The starting design is a nanobody for which modelling finds no settled position on its target, a GIY-YIG nuclease family protein from Sutterella. Every structure and outcome here is computed, and none is measured.

The target: MKLGSLTFKDNYGKTYPFGVYSKNTRFKAVVAIYAFLTTDNHVLYIGQTTDLSTRFNDHHKWNEASRLGFEKIAVCTQVTLLMLDVVERRLIEHYRPRCNELLRP

The starting nanobody: EVQLVESGGGLVQTGDSLRLSCAASGSTPGIEVTAWFRQAPGKQRELVARVPRGERAKYADFAKVRFTISRDTAKQTVYLQMSSLRPEDTAVYYCAVLADDVFYWGQGTQVTVSS

A model of the two together, with the target as the first chain:
């Protein structure tokens, strides 16, 4: 269920349109950048996938993010396959999500 | 602004190895990601391997064990080393890059693996 939209930004002046969905949303098989959000839109994790429909089956950060208040998934599908690595890196650099940090168990 | 030319394809037997090359020319300093794709007859084009600038290579599941992507920066050339080839690897192999938010594709090189 779509809850709204957010515009993410990077450190280079580019913006990225994200749709915001409930945590239990079933997604289509699409290439995407995604984020785990709290109810007040704090960014807890940023990732990429070539198949969003299966990405959240047993996701390695699901439980950690849930303990930190993860309730919503933001998705950007306006990316191409080769852009995934660049966009993910740029957004992680900008937002510094807690669940992307190596210092956390 | 980037031109890509693949070479090294051909007809080989099951179990053979083959190294594909992709020579890049033009505005190459802007390259952020370099990749190999393939397209078998009647199938959609699929990623084989990619290497983002400054990161380790990433592979499709079918390629993780048998294929290696590598780069020679001095020659502006990227390679795909394929080993233990199987008939299902028969496809046109394409080099691709992302540079300045634009995709560039080579013309492709045919790889045919016979039984």
């Amino acid at each position: 269920m779509k809850l709204g939209s957010l515009t993410f930004k990077d450190n280079y002046g580019k913006t990225y349109p994200f749709g915001v969905y409930s945590k239990n949303t079933r997604f289509k098989a699409v290439v995407a950048i995604y984020a785990f959000l709290t109810t007040d839109n704090h960014v807890l994790y940023i990732g990429q996938t070539t198949d969003l429909s299966t990405r959240f089956n047993d996701h390695h950060k699901w439980n950690e993010a849930s303990r930190l208040g993860f309730e919503k998934i933001a998705v950007c599908t306006q990316v191409t396959l080769l852009m995934l690595d660049v966009v993910e890196r740029r957004l992680i650099e900008h937002y510094r999500p807690r669940c992307n940090e190596l210092l956390r168990p | 602004e980037v031109q890509l030319v693949e070479s090294g394809g051909g007809l080989v037997q099951t179990g053979d190895s083959l190294r594909l090359s992709c020579a890049a020319s033009g505005s190459t300093p802007g390259i952020e990601v370099t990749a190999w794709f393939r397209q078998a007859p009647g199938k959609q084009r699929e990623l084989v391997a990619r290497v983002p600038r400054g990161e380790r290579a990433k592979y499709a599941d079918f390629a993780k064990v048998r294929f290696t992507i590598s780069r020679d920066t001095a020659k502006q050339t990227v390679y795909l080393q394929m080993s233990s080839l199987r008939p299902e690897d028969t496809a046109v192999y394409y080099c691709a890059v992302l540079a300045d938010d634009v995709f560039y594709w080579g013309q492709g090189t045919q790889v045919t693996v016979s039984s």

Residues are numbered sequentially along each chain, not by an antibody scheme.

## Thr34 and Leu98

The binder takes serine in place of Thr34 in CDR1 and tyrosine in place of Leu98 in CDR3, with no reliable earlier contacts to go on. Does the pair weaken binding?

No, it strengthens predicted binding, and this variant becomes the running best. Tyr98 lies against Leu82, Met83 and Val86 on a target helix, while Ser34 makes no lasting contact. A broad ring plausibly suits that hydrophobic patch, though neither swap can be credited alone.

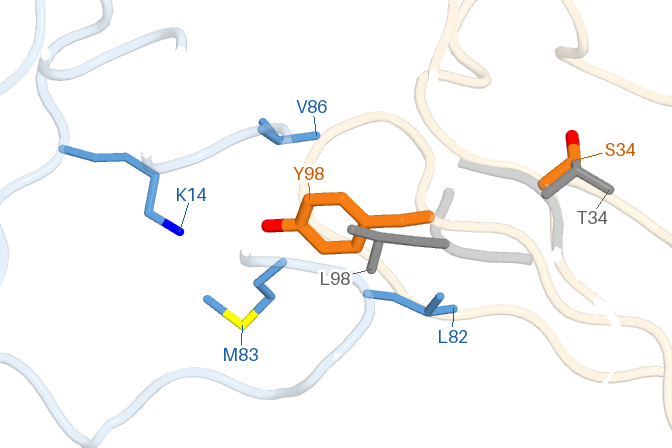
Serine in place of Thr34 and tyrosine in place of Leu98, with old side chains gray, new ones orange, and target residues including Leu82, Met83 and Val86 blue. These views use one predicted model apiece and draw its polar contacts as dashes; a bond that most other predictions lack is treated as absent in the text.

## Pro52

The binder's Pro52, in CDR2, rests against target Asp85. Is it true that asparagine in its place would leave binding unaffected?

No, predicted binding drops sharply, and the binder has no clear placement. Proline's rigid ring may hold the loop in a shape that asparagine cannot maintain.

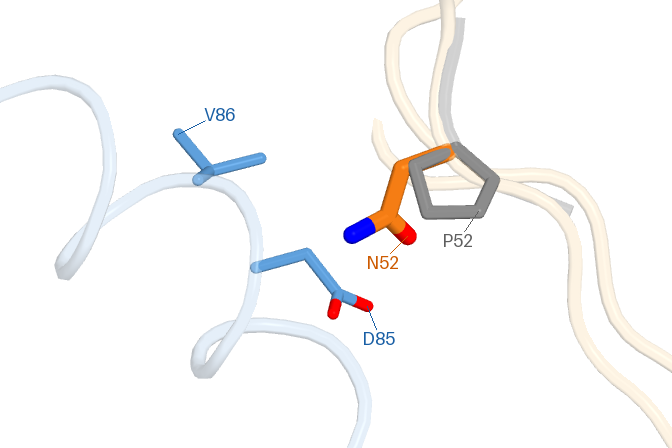
Asparagine in place of Pro52, laid onto the earlier pose beside target Asp85 and Val86.

## Val33

In CDR1, Val33 only grazes the target's Leu82, Asp85 and Val86. Does isoleucine in place of Val33 hurt or help?

It hurts badly in the prediction, and no dependable pose remains. Isoleucine adds just one carbon, so space here may be tight.

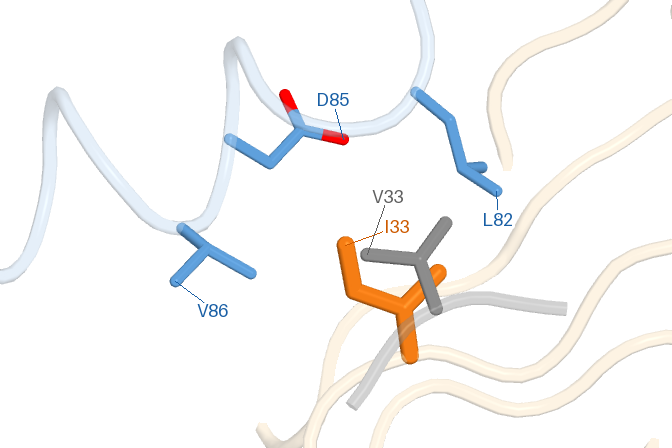
Isoleucine in place of Val33, with target Leu82, Asp85 and Val86.

## Arg50

Arg50 in CDR2 hydrogen-bonds to the target's Gln48, leans on its Leu82 and forms a salt bridge with its Asp85. Would a variant with proline in place of Arg50 be preferred over the running best?

No, the running best is expected to bind far better. The variant cannot be placed with confidence. Proline offers neither arginine's reach nor its charge, and it may also distort the backbone.

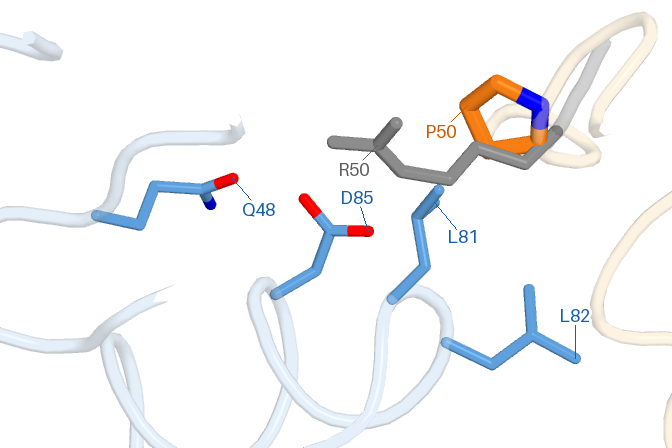
Proline in place of Arg50, laid onto the earlier pose with target Gln48, Leu82 and Asp85.

## Glu32

Glu32 in CDR1 sits against target Val86 and forms salt bridges with target Arg89 and Arg90. What happens when the binder carries isoleucine in place of Glu32?

Modelled binding deteriorates greatly, and the pose becomes uncertain. Isoleucine could cover a valine but cannot pair with arginines, so the negative charge probably matters.

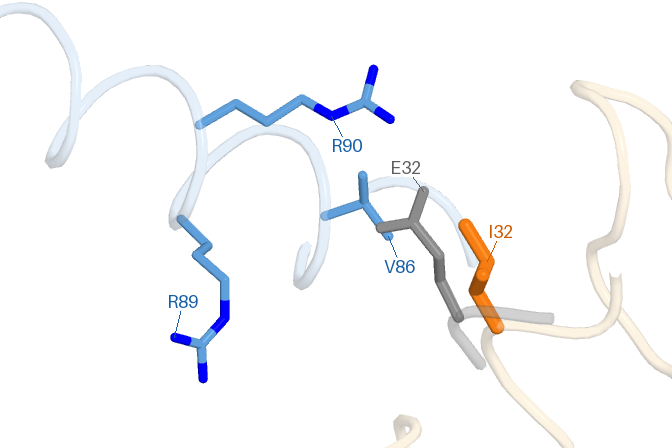
Isoleucine in place of Glu32, with target Val86, Arg89 and Arg90.

## Tyr98 and glycine

The binder's Tyr98 covers target Leu82, Met83 and Val86. Does glycine in place of Tyr98 weaken binding?

Yes, the predicted loss is large, with no definite docking position left. Removing the side chain likely bares the hydrophobic patch and loosens CDR3.

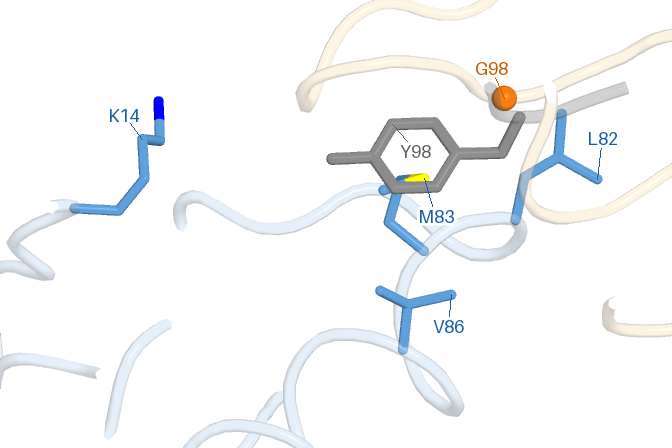
Glycine in place of Tyr98, with target Leu82, Met83 and Val86.

## Tyr98 and tryptophan

Now put tryptophan in place of Tyr98, over the same patch. Is it true that trading one aromatic residue for another leaves binding unaffected?

No, computed binding falls steeply, and the binder finds no reliable seat. Aromatic character is apparently not enough: the larger ring system may not fit, or tyrosine's hydroxyl may be missed.

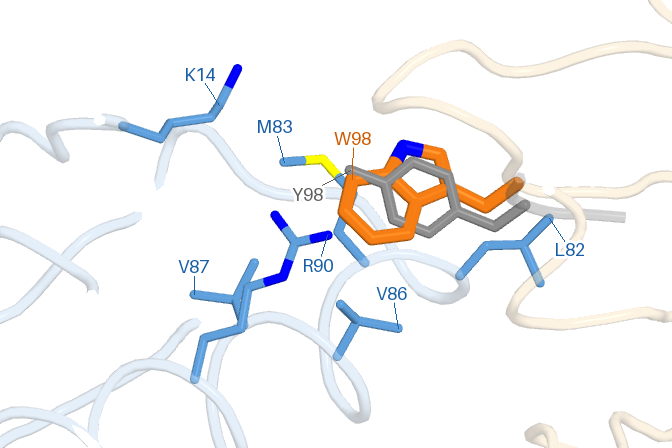
Tryptophan in place of Tyr98, with target Leu82, Met83, Val86, Val87 and Arg90.

## Val102

Val102 in CDR3 has no consistent contact with the target. Does glutamate in place of Val102 hurt or help?

It helps predicted binding, and the swap joins the running best. Glu102 has no steady partner on the target either, so the contacts do not explain the gain.

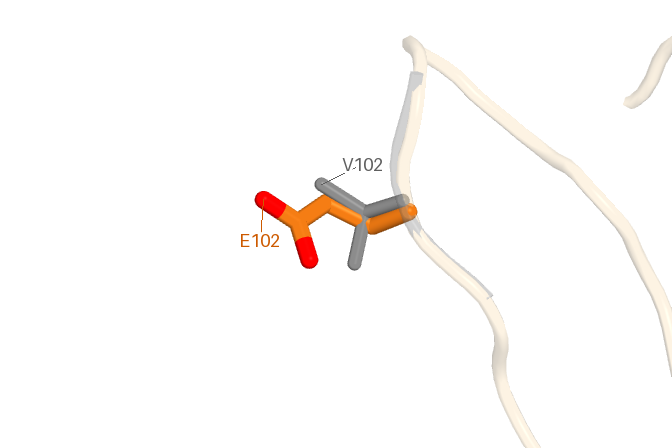
Glutamate in place of Val102, with no target residue near enough to draw.

## Val97

Val97, also in CDR3, just brushes target Leu82. Would asparagine in place of Val97 be preferred?

No, the running best binds better in the model. Asn97 keeps the faint touch, but the binder's Arg50 stops packing against Leu82. A polar residue here may shift the neighbouring structure.

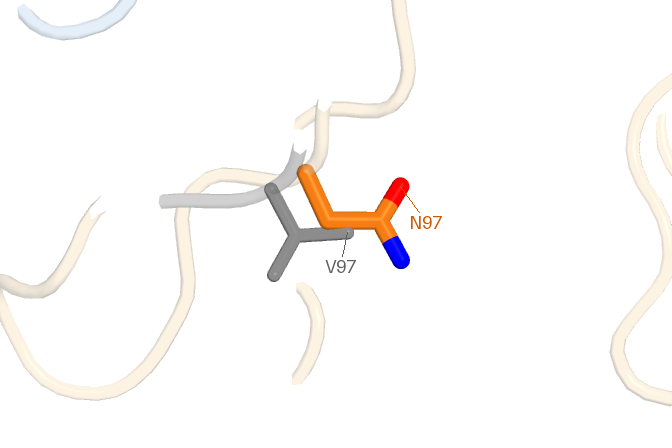
Asparagine in place of Val97, with no target residue close enough to show.

## Pro52 again

What happens with leucine in place of Pro52, the binder residue that rests on target Asp85?

Predicted binding becomes far worse, and no convincing pose emerges. Both a polar and a hydrophobic replacement have now fared badly, which points to proline's compact shape or its constraint on the backbone.

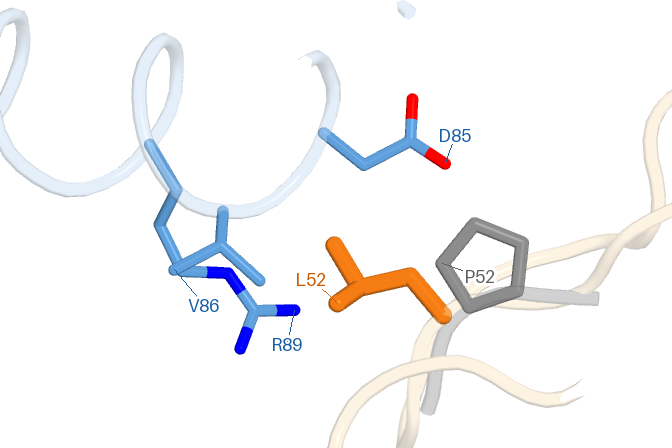
Leucine in place of Pro52, with target Asp85, Val86 and Arg89.

## Glu55 and Tyr98

Glu55 in CDR2 sits near the like charge of target Asp85, while the binder's Tyr98 covers the hydrophobic patch. Does glycine in place of Glu55, together with leucine in place of Tyr98, weaken binding?

Yes, severely in the prediction, leaving the binder's position unresolved. Any relief of repulsion seems outweighed. Losing tyrosine is the likelier cause, given the other swaps there, but glycine could also loosen CDR2.

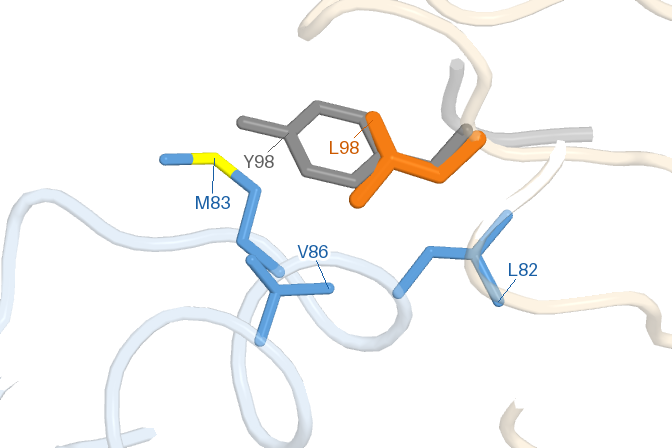
Leucine in place of Tyr98, with target Leu82, Met83 and Val86.

## Phe103

Phe103 in CDR3 presses against target Thr80, Leu82 and Met83. Is it true that glutamate in place of Phe103 would leave binding unaffected?

No, predicted binding rises greatly, and this variant becomes the running best. Glu103 gives up Met83, stays against Thr80 and Leu82, and adds a hydrogen bond to Thr80, in the target loop just before the helix. The binder's Ala96 and Trp105 now close onto Leu82, while its Arg50 lets go of that residue. Glutamate probably suits this polar edge, and removing the ring may let its neighbours settle closer.

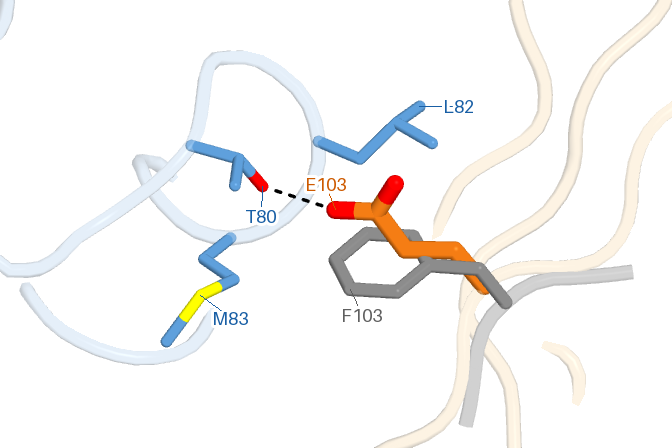
Glutamate in place of Phe103, with target Thr80, Leu82 and Met83.

## Ala96 and Tyr98

In CDR3, Ala96 touches target Leu82, and Tyr98 spans target Leu82, Met83 and Val86. Does leucine in place of Ala96, with isoleucine in place of Tyr98, hurt or help?

The pair hurts computed binding badly and yields no trustworthy pose. Leucine may crowd a small space, or isoleucine may cover the patch poorly; the two effects cannot be separated.

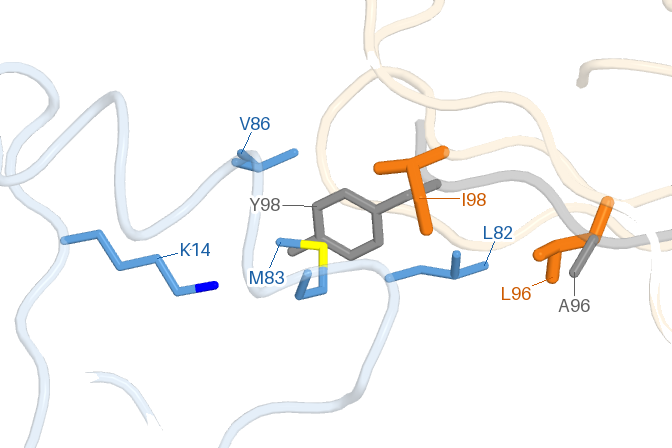
Leucine in place of Ala96 and isoleucine in place of Tyr98, with target Leu82, Met83 and Val86.

## Glu55 alone

The binder's Glu55 still lies near the negative charge of target Asp85. Would glutamine in place of Glu55 be preferred?

No, the two designs are predicted to bind about equally, so the running best keeps glutamate. Gln55 lightly touches Asp85. Removing the charge brings no clear gain, which suggests that the repulsion costs little.

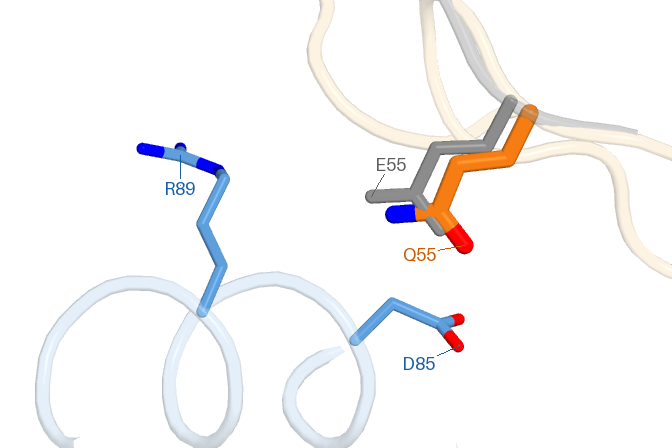
Glutamine in place of Glu55, with target Asp85 and Arg89.

## Tyr98 and Asp101

In CDR3, Tyr98 lies on the hydrophobic patch and Asp101 forms a salt bridge with target Arg90. What happens with glutamine in place of Tyr98 and isoleucine in place of Asp101?

Binding is expected to deteriorate sharply. Gln98 still reaches target Leu82, Met83 and Val86, while Ile101 only skims target Met83 and Arg90. The lost salt bridge, a polar amide on a greasy surface, or both could be responsible.

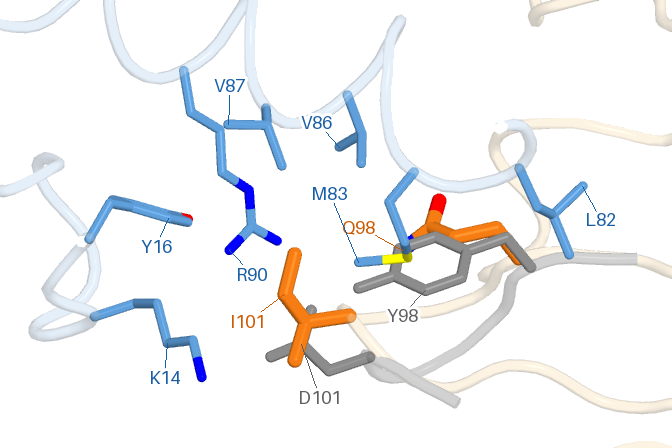
Glutamine in place of Tyr98 and isoleucine in place of Asp101, with target Leu82, Met83, Val86 and Arg90.

## Ala96 and Glu103

The binder's Ala96 and Glu103 both meet target Leu82, and Glu103 hydrogen-bonds to target Thr80. Does tyrosine in place of Ala96, with asparagine in place of Glu103, weaken binding?

Yes, by a wide predicted margin, and the complex has no settled arrangement. Tyrosine may be too bulky, and the shorter asparagine may miss Thr80, but neither swap is tested alone.

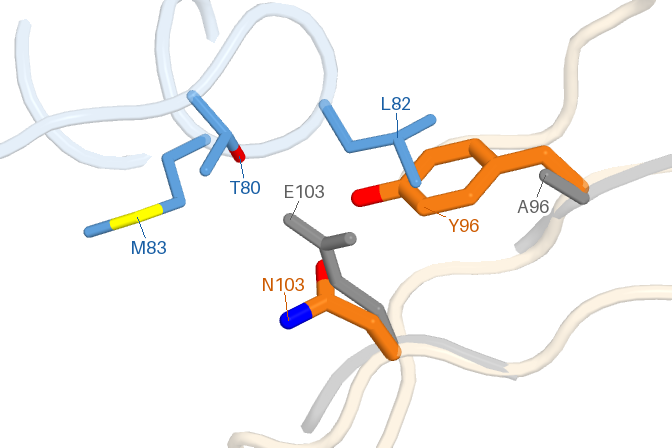
Tyrosine in place of Ala96 and asparagine in place of Glu103, laid onto the earlier pose with target Thr80, Leu82 and Met83.

## Arg50 again

The binder's Arg50 retains its hydrogen bond to target Gln48 and its salt bridge with target Asp85. Does tyrosine in place of Arg50 hurt or help?

It greatly hurts modelled binding. Tyr50 lies against Asp85 and hydrogen-bonds to it, but the salt bridge and the Gln48 bond are gone, and the binder's Trp105 leaves target Leu82. Together with the proline result, this suggests a need for a long, positive side chain.

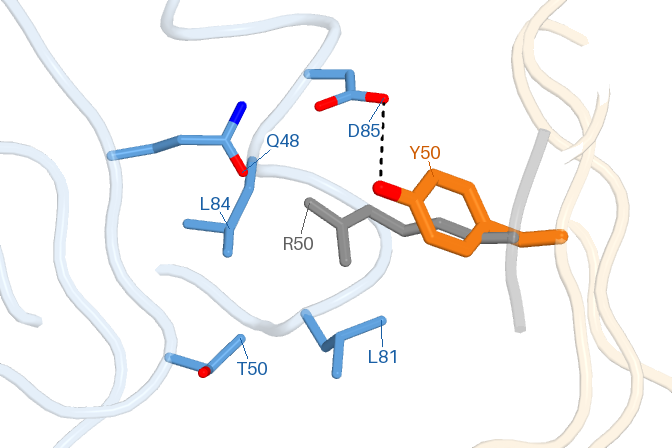
Tyrosine in place of Arg50, with target Gln48, Leu81 and Asp85.

## Ala35

Ala35 in CDR1 makes only glancing contact with target Leu82. Would methionine in place of Ala35 be preferred over the running best?

No, the running best is predicted to bind far better. Met35 does pack against Leu82, but the binder's Ala96 loses that contact, and its Leu47 loses target Leu81. The longer side chain probably wedges the surfaces apart.

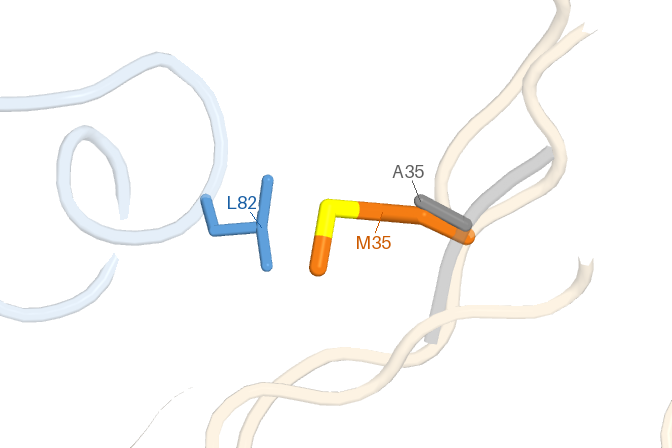
Methionine in place of Ala35, with target Leu82.

## What the target wants

The best design overall carries serine in place of Thr34, tyrosine in place of Leu98, and glutamate in place of both Val102 and Phe103. It is predicted to bind far better than the start, with a confidently modelled interface.

Its sequence: EVQLVESGGGLVQTGDSLRLSCAASGSTPGIEVSAWFRQAPGKQRELVARVPRGERAKYADFAKVRFTISRDTAKQTVYLQMSSLRPEDTAVYYCAVYADDEEYWGQGTQVTVSS

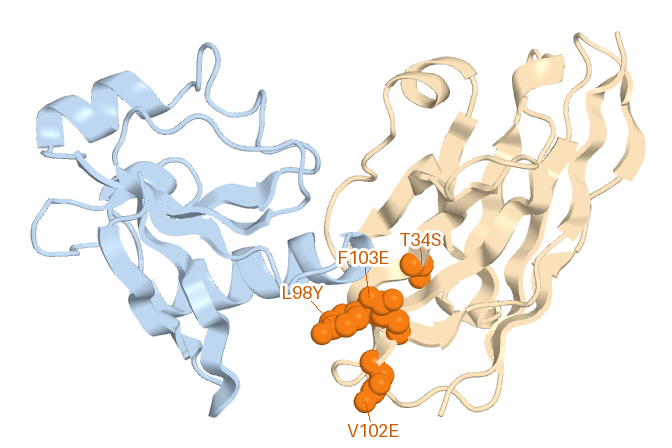
The whole final complex, with the target pale blue, the binder pale orange, and side chains that differ from the start as orange spheres.

The predictions favor a close hydrophobic fit along the target helix. The binder's Tyr98 covers target Leu82, Met83 and Val86, and every variant that replaces it fares much worse. Binder Ala96 and the framework residues Phe37 and Trp105 gather around target Leu82, while binder Phe37 and Leu47 meet target Leu81.

Around that core, they favor matched polar partners. The binder's positive Arg50 and Lys58 pair with target Asp85, and Arg50 also reaches target Gln48. Its negative Glu32 and Asp101 pair with target Arg89 and Arg90, respectively. Glutamate at binder position 103, hydrogen-bonded to target Thr80, does far better than phenylalanine. Glutamate is also favored at 102, for no reason the contacts reveal, whereas glutamate and glutamine serve about equally at 55.

The predictions argue against removing the binder's salt bridges, replacing Pro52, putting asparagine at 97, or adding bulk at 33 and 35. The same may hold for bulk at 96, which is tried only alongside other swaps. On this surface, a larger side chain can gain a contact of its own while costing its neighbours theirs.